Biochemist: The target is nitric oxide dioxygenase from Actinomycetes.

Target sequence: MTPHQVHLVQSTFELVLPIADDAAIIFYDDLFTRAPELRSLFAEDMTEQRVKLMKTLGVAVNALADWESVAPTVAELGAKHAGHGARAEDYATVGAALLQTLATGLGETFTDEVAAAWAEYFEVVASTMLAGQRAAA

Starting binder sequence: MKEIFKFFKENPEEKKKFLEFYKEFDDNLDDLENGNEEVMKKIFKDPKSLFYPFLTFLFHAFQPVQNLEDLEKLLEKKLQ

The two are predicted to dock like this:
């Protein structure tokens, strides 16, 4: 990711914070439309679940600020088989739901450039884990 | 999520590391959300920890997990 893309992800997430609960409602509605079988796993009252989801996303976005300082060290993760947790399928499903949620919540602020920055974030996480794994092999 | 469960079944030490991260993450969530630098450095000391918030996000998105106990019960059930 470029420093500009990091800035775009962080600055647009700051715009989501005032509407975080609404964003989480949109996210789960979209997710449950894609995968109706998930709905029965959750209680009818999802207030705390939505809070936890959005706080967790905030922590993930905050961790991005130090990406350049830790990128060389992340390459060592592959030697310890760190890259097997989440795969392209998991990222594709969550990424699509999250991007749709941001598009709906931010409207015209969610430009193609912003969308590309969020998509690159997901891709960098997946690619770094896979690259470390290949180097270890 | 099937691939994540398969990974933890085949790599129980990685499951243990993720659960240790999740405990610290959940215990310090408000400070982490506010960007408290001391807490951020403590929890993200290991570079692998930079990916765990996103993995945690996947669990919160796809599973009814709100705390460590929920996560432990889920993994026990799924990894049988």
């Amino acid at each position: 990711m470029t420093p500009h893309q990091v800035h775009l992800v962080q600055s647009t997430f700051e715009l989501v914070l005032p509407i975080a609960d609404d964003a989480a409602i949109i996210f789960y509605d979209d997710l449950f439309t894609r995968a109706p079988e998930l709905r029965s796993l959750f209680a009818e009252d999802m207030t705390e679940q939505r809070v936890k989801l959005m706080k967790t996303l905030g922590v993930a976005v905050n961790a991005l600020a130090d990406w350049e300082s830790v990128a060389p060290t992340v390459a060592e993760l592959g030697a310890k088989h760190a890259g097997h947790g989440a795969r392209a399928e998991d990222y594709a499903t969550v990424g699509a739901a999250l991007l749709q949620t941001l598009a709906t919540g931010l409207g015209e602020t969610f430009t193609d450039e912003v969308a590309a920055a969020w998509a690159e974030y997901f891709e960098v996480v997946a690619s770094t884990m896979l690259a470390g794994q290949r180097a270890a092999a | 999520m099937k691939e994540i469960f398969k990974f933890f079944k085949e790599n129980p030490e990685e499951k243990k590391k993720f659960l240790e991260f999740y405990k610290e993450f959940d215990d310090n969530l408000d400070d982490l959300e506010n960007g408290n630098e001391e807490v951020m450095k403590k929890i993200f000391k290991d570079p692998k920890s930079l990916f765990y918030p996103f993995l945690t996000f996947l669990f919160h998105a796809f599973q009814p997990v709100q705390n460590l106990e929920d996560l432990e019960k889920l993994l026990e059930k799924k990894l049988q």

Structural biologist: The structures and outcomes here are all computed predictions, with no binding measured.

Biochemist: Should the binder mutations E to F at position 33 and K to D at position 48 be avoided?

Structural biologist: Not necessarily; they are predicted to be neutral. In helix 2, F33 trades a salt bridge with target K55 for nonpolar contact that extends to F13 and L17. In helix 4, D48 leaves target L77 and hydrogen bonds to H81. The starting design remains the baseline.

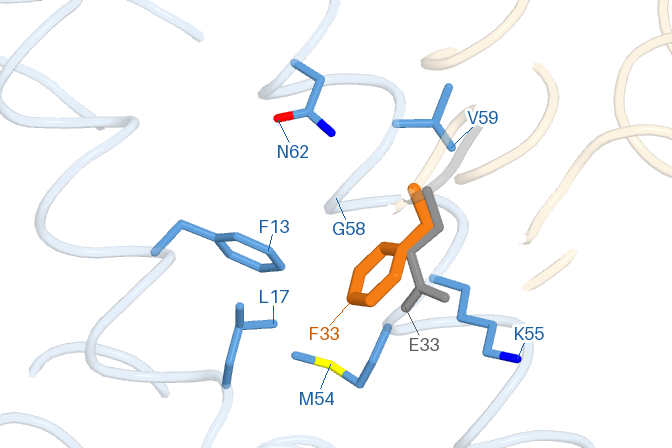
E to F at position 33 near target F13, L17 and K55, with the old side chain gray, the new one orange and target residues blue. Throughout, dashed lines are the polar contacts of just the one model drawn; the description keeps to bonds found in a majority of the models.

Biochemist: How does binding shift with L to Q at position 32 and F to Y at position 57?

Structural biologist: Sharply downward, the prediction says. Q32 loses its hold on target V59 and N62. Y57, in helix 4, stays among target F27, L53, L57 and V94, where a hydroxyl may be costly to bury. Either mutation could be responsible.

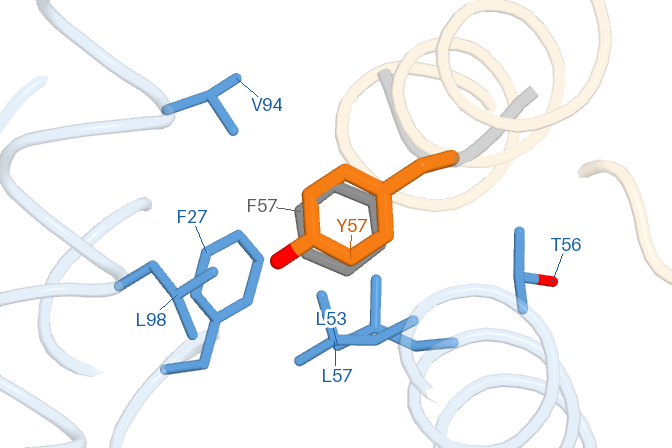
F to Y at position 57, with target F27, L53, L57 and V94.

Biochemist: Consider E to A at position 33 and Q to Y at position 63. Do they raise, lower or preserve binding?

Structural biologist: They raise predicted binding, and both enter the baseline. A33 gives up the salt bridge but still touches target K55. Y63, in the loop after helix 4, keeps its backbone hydrogen bond to target Q49 and adds contact with L41. That extra nonpolar surface may help, though neither mutation is isolated.

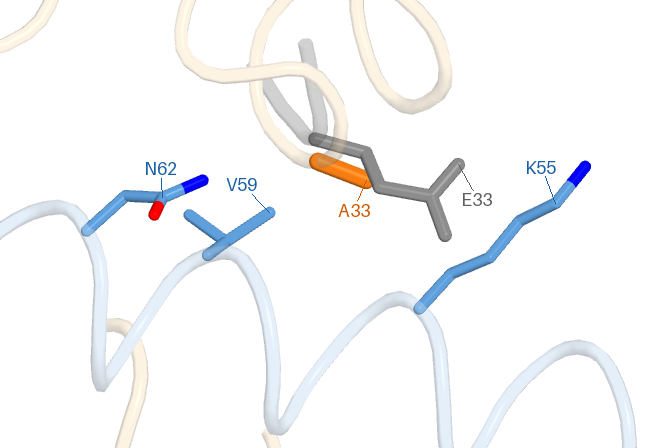
E to A at position 33, with target K55, V59 and N62.

Biochemist: Are F to V at position 57 and Q to N at position 66 worth it?

Structural biologist: Probably not; binding is predicted to fall. F57 fills a pocket of target F27, L53, L57, V94 and L98, whereas valine reaches only T56. N66 preserves the loop's contacts, so the emptied pocket is the likelier cause.

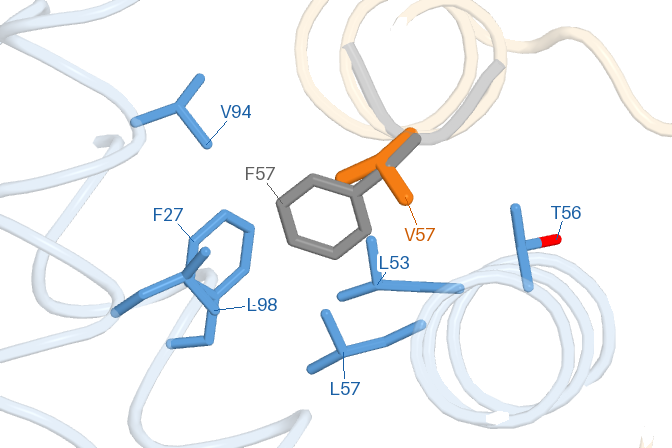
F to V at position 57, with target F27, L53, T56 and L98.

Biochemist: What is the net effect of I to V at position 4 and Q to T at position 66?

Structural biologist: No net effect is predicted. Residue 4, in helix 1, moves from target Q133 to G85 and A86. T66 loses a hydrogen bond to target Q49 but keeps its backbone bond to K52. The baseline stands.

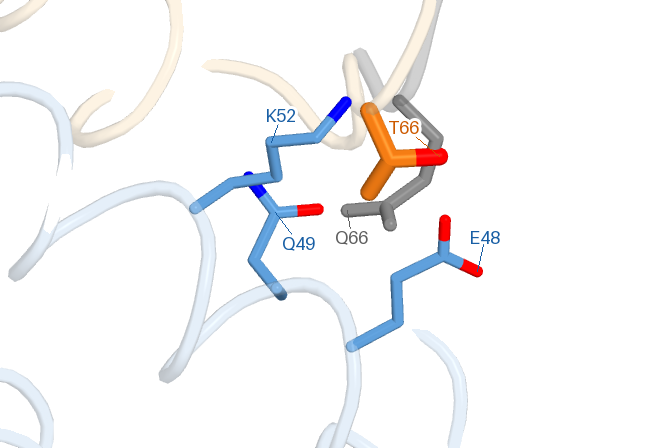
Q to T at position 66, with target E48, Q49 and K52.

Biochemist: Would F to L at position 51, with Q to T at position 66, make binding worse or better?

Structural biologist: Neither, in the prediction. In helix 4, L51 gives up target W67, V74 and V125, keeps T128 and picks up M129, so the ring seems dispensable. T66 again drops its bond to target Q49.

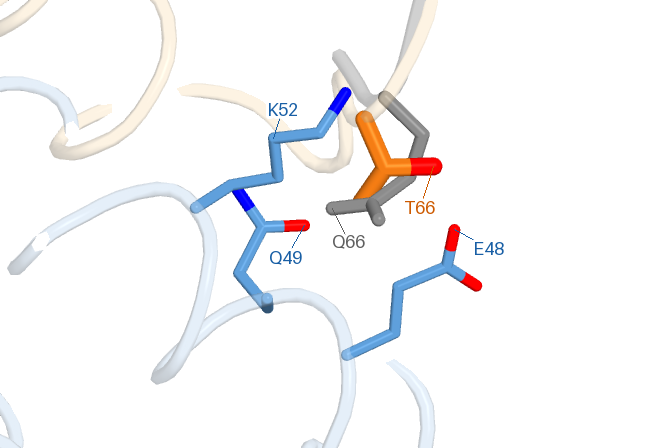
Q to T at position 66, beside target E48, Q49 and K52.

Biochemist: Should I avoid M to F at position 40 and L to M at position 50?

Structural biologist: Not necessarily; predicted binding holds steady. F40, in helix 3, keeps target A63 but loses N62, while M50 covers target A63 and V70 as leucine does. Both swaps preserve nonpolar character, which may be enough here.

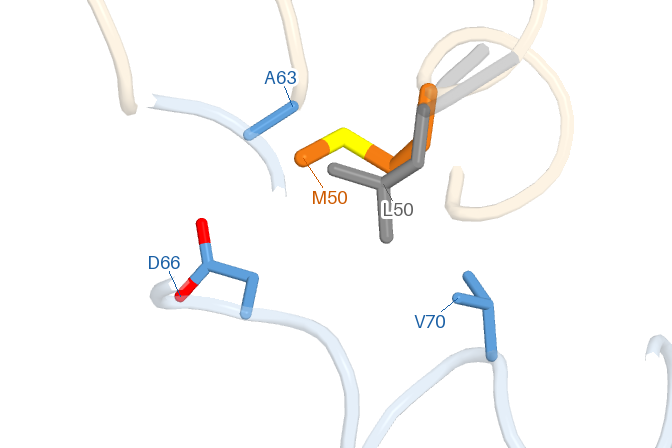
L to M at position 50, with target A63 and V70.

Biochemist: How does binding shift, if at all, with L to K at position 58 and P to I at position 64?

Structural biologist: It is predicted to drop steeply. K58 loses target V94 and brings a charge to a largely nonpolar patch. I64 keeps target L41 and F42 and adds A43, but removing proline may loosen the binder's loop. Their effects can't be separated.

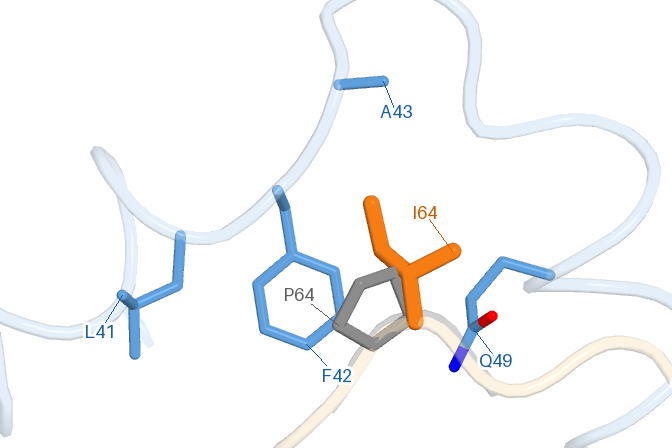
P to I at position 64, with target L41, F42 and A43.

Biochemist: Take L to W at position 32 and F to V at position 51. Is binding raised, lowered or preserved?

Structural biologist: Preserved, as modelled. W32 retains leucine's contact with target V59 and its backbone bond to N62, suggesting room for nonpolar bulk. V51 settles against target T128 and M129, again without an evident need for the ring.

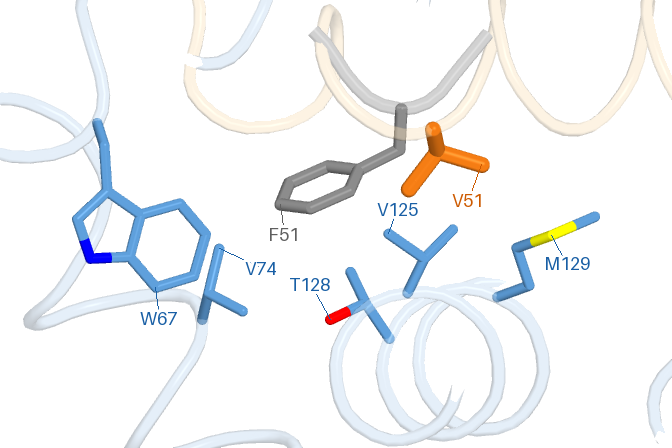
F to V at position 51, with target W67, V74, T128 and M129.

Biochemist: I'm thinking about E to Y at position 3 and F to V at position 25. Worth it?

Structural biologist: Not for binding; no change is expected. Residue 3 exchanges target A88 for R87. V25, in helix 2, loses target T56 but keeps V59, so a smaller nonpolar side chain appears adequate.

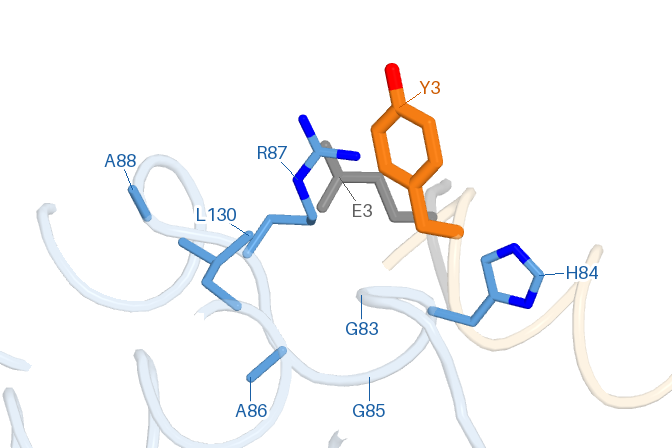
E to Y at position 3, with target R87 and A88.

Biochemist: What is the net effect of Y to N at position 22 and F to S at position 57?

Structural biologist: A large predicted loss. Y22, in helix 2, only grazes target K52, and asparagine has no lasting contact. Small, polar S57 vacates the hydrophobic pocket and touches only target T56, probably the main damage. Two nearby hydrogen bonds, to target T56 and Q49, also disappear.

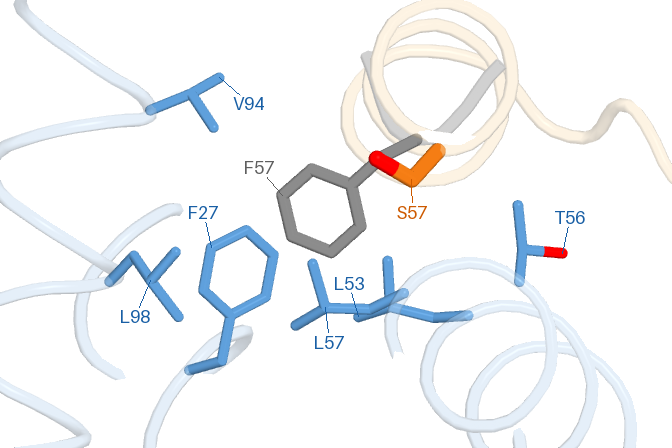
F to S at position 57, with target F27, L53, T56 and V94.

Biochemist: Would L to A at position 29 and F to I at position 51 make the binder better or worse?

Structural biologist: Worse, by prediction. L29, in helix 2, lies against target K52 and K55, probably their nonpolar stems, and alanine loses most of that contact. I51 touches only target M129. Since leucine and valine are tolerated at 51, I suspect position 29.

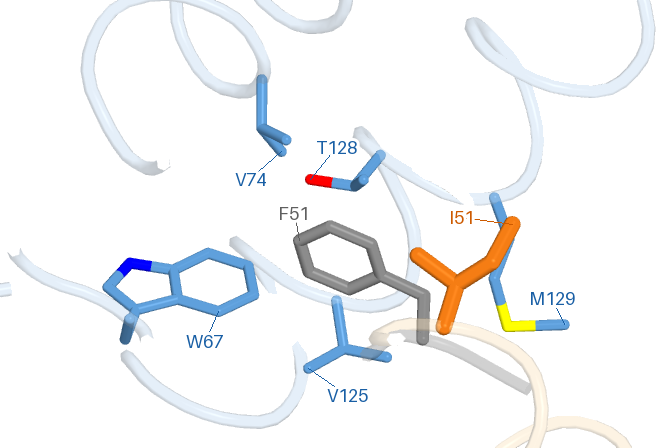
F to I at position 51, with target W67, V74 and M129.

Biochemist: Should D to Y at position 30 and A to W at position 61 be avoided?

Structural biologist: Together, yes; predicted binding drops a long way. Y30, in helix 2, forfeits a salt bridge with target K55. A61, in helix 4, touches only target F27, while tryptophan also pushes in among Y28, L31, L53, V94 and A97. Those added contacts may reflect crowding.

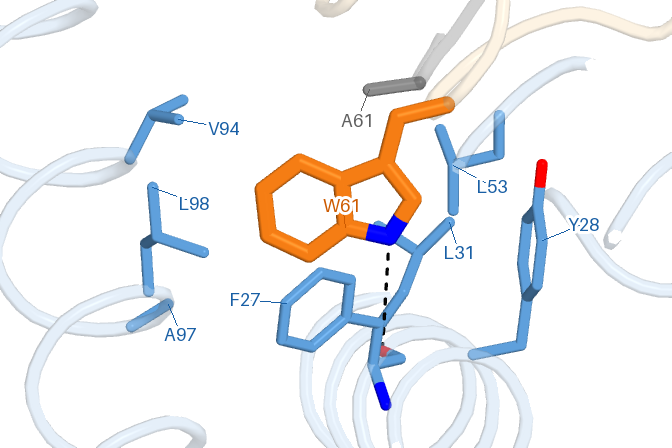
A to W at position 61, with target F27, Y28, L31 and V94.

Biochemist: How does binding shift with F to I at position 25 and D to Y at position 30?

Structural biologist: It isn't predicted to shift. I25 just brushes target V59, and Y30 rests against target K55 without the salt bridge. That tolerance points to W61 as the previous mutant's problem.

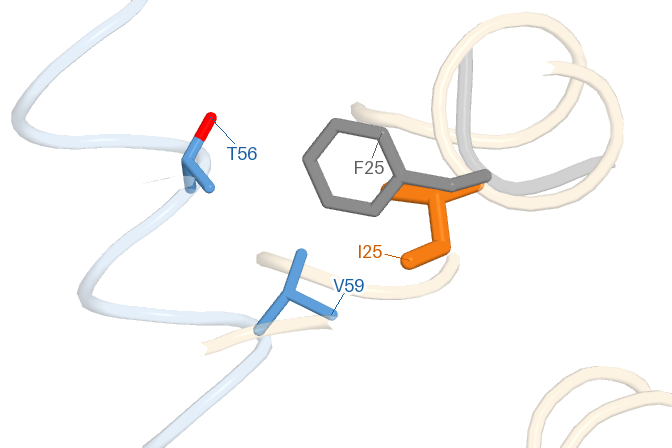
F to I at position 25, with target T56 and V59.

Biochemist: Consider P to L at position 53 and L to M at position 58. Do they raise, lower or preserve binding?

Structural biologist: They raise it in the model, and both join the baseline. Binder L53 keeps target V59 and A60, and replacing proline may steady helix 4. Flexible M58 keeps target Y91 and V94 and also reaches D90. Neighboring contacts rearrange too, so the credit belongs to the pair.

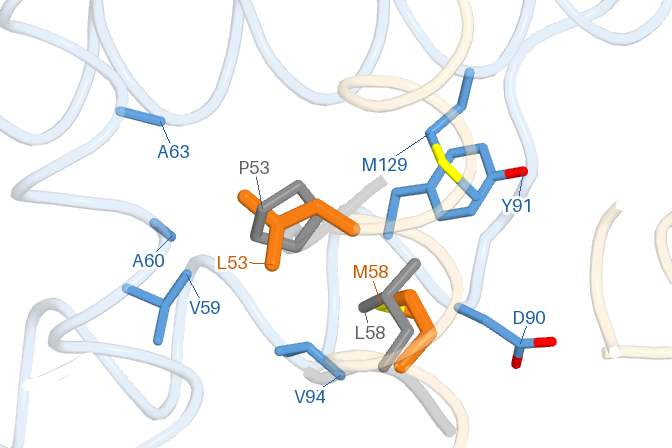
P to L at position 53 and L to M at position 58, with target V59, A60, D90, Y91 and V94.

Biochemist: Is I to V at position 4, with M to F at position 40, worthwhile?

Structural biologist: Not for binding, which is expected to stay level. V4 weakens the contact with target Q133, and F40 meets target N62 and A63 just as methionine does. Neither site seems demanding.

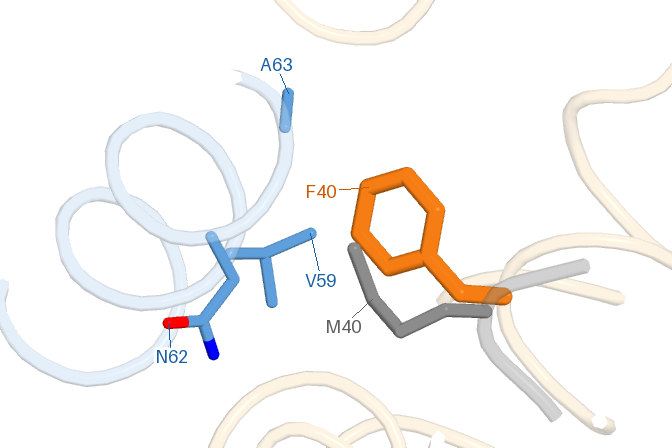
M to F at position 40, with target N62 and A63.

Biochemist: What is the net effect of L to A at position 53 and A to D at position 61?

Structural biologist: A large predicted loss, with the binder's placement too uncertain to read contacts from. Alanine would offer target V59 and A60 less surface, and aspartate would put a charge beside target F27. Both are plausible causes, but only inferences.

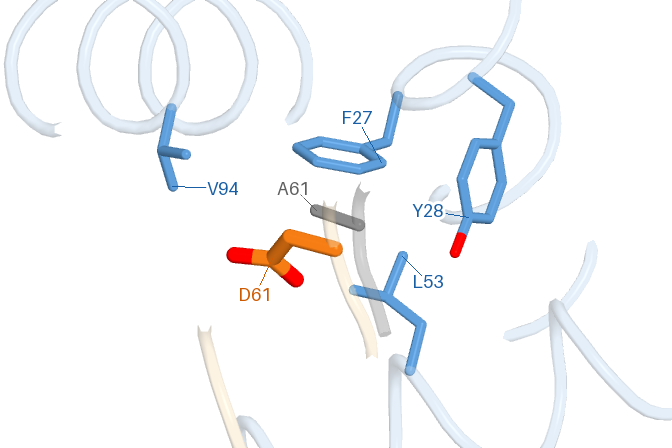
A to D at position 61, with target F27, Y28, L53 and V94.

Biochemist: Would F to Y at position 51 and Y to Q at position 63 make binding worse or better?

Structural biologist: Neither, as computed, so the baseline stays. Y51 keeps target M129 but loses G132 and Q133. Q63 loses target L41 while retaining the backbone bond to Q49. Tyrosine at 63 therefore looks inessential, despite belonging to an earlier gain.

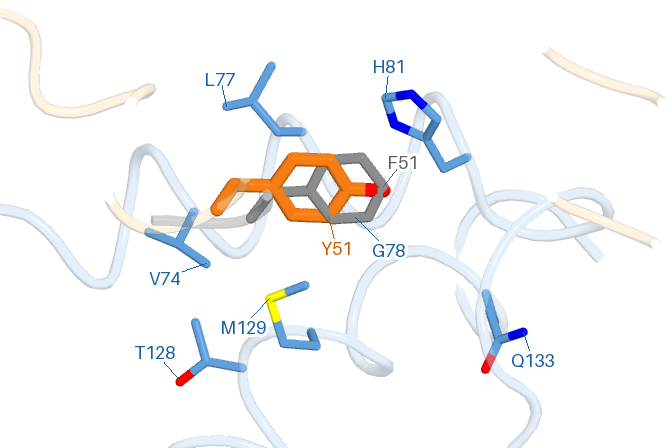
F to Y at position 51, with target T128, M129 and Q133.

Biochemist: Should I to V at position 43 and Q to T at position 66 be avoided?

Structural biologist: No, they boost predicted binding, and both are kept. Residue 43, in helix 3, has no persistent target contact either way. T66 matches glutamine's contacts with target E48, Q49 and K52 in this baseline, and it appears in two earlier neutral mutants. The contacts don't explain this gain.

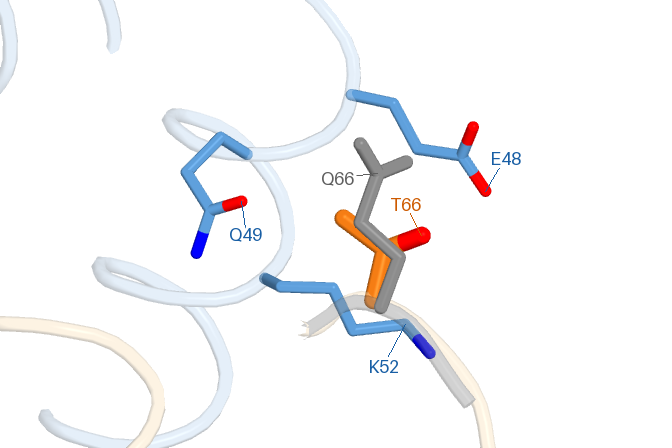
Q to T at position 66, next to target E48, Q49 and K52.

Biochemist: Which design is best overall?

Structural biologist: That last mutant, predicted to bind far better than the start, with a confidently modelled interface. It carries A33, V43, L53, M58, Y63 and T66.

Final binder sequence: MKEIFKFFKENPEEKKKFLEFYKEFDDNLDDLANGNEEVMKKVFKDPKSLFYLFLTFMFHAFYPVTNLEDLEKLLEKKLQ

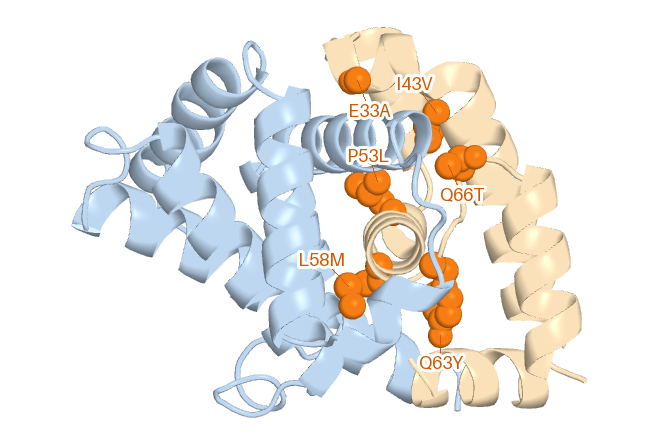
The final complex, with the target pale blue, the binder pale orange and side chains that differ from the start as orange spheres.

Biochemist: So what does this target want from a binder?

Structural biologist: The predictions favor a nonpolar face on helix 4. Phenylalanine at 57 fills the pocket of target L53, L57, V94 and L98, and every mutant replacing it fares worse. Position 61 seems to need a small, uncharged residue beside target F27. Leucine at 53 paired with methionine at 58 suits the patches at target V59 and V94.

In helix 2, they favor leucine at 29 against target K52 and K55, and a sizeable nonpolar residue at 32 against V59. Binder H60 and the following loop supply backbone hydrogen bonds to target Y28, Q49 and K52, with P64 against L41 and F42. Positions 25, 40 and 51 accept varied nonpolar side chains, and the salt bridges from 30 and 33 each look optional.

Because the mutations come in pairs, individual blame is inferred, but the predictions argue against shrinking 29 or 57, adding bulk at 61, and placing polar or charged groups at 32, 57, 58 or 61.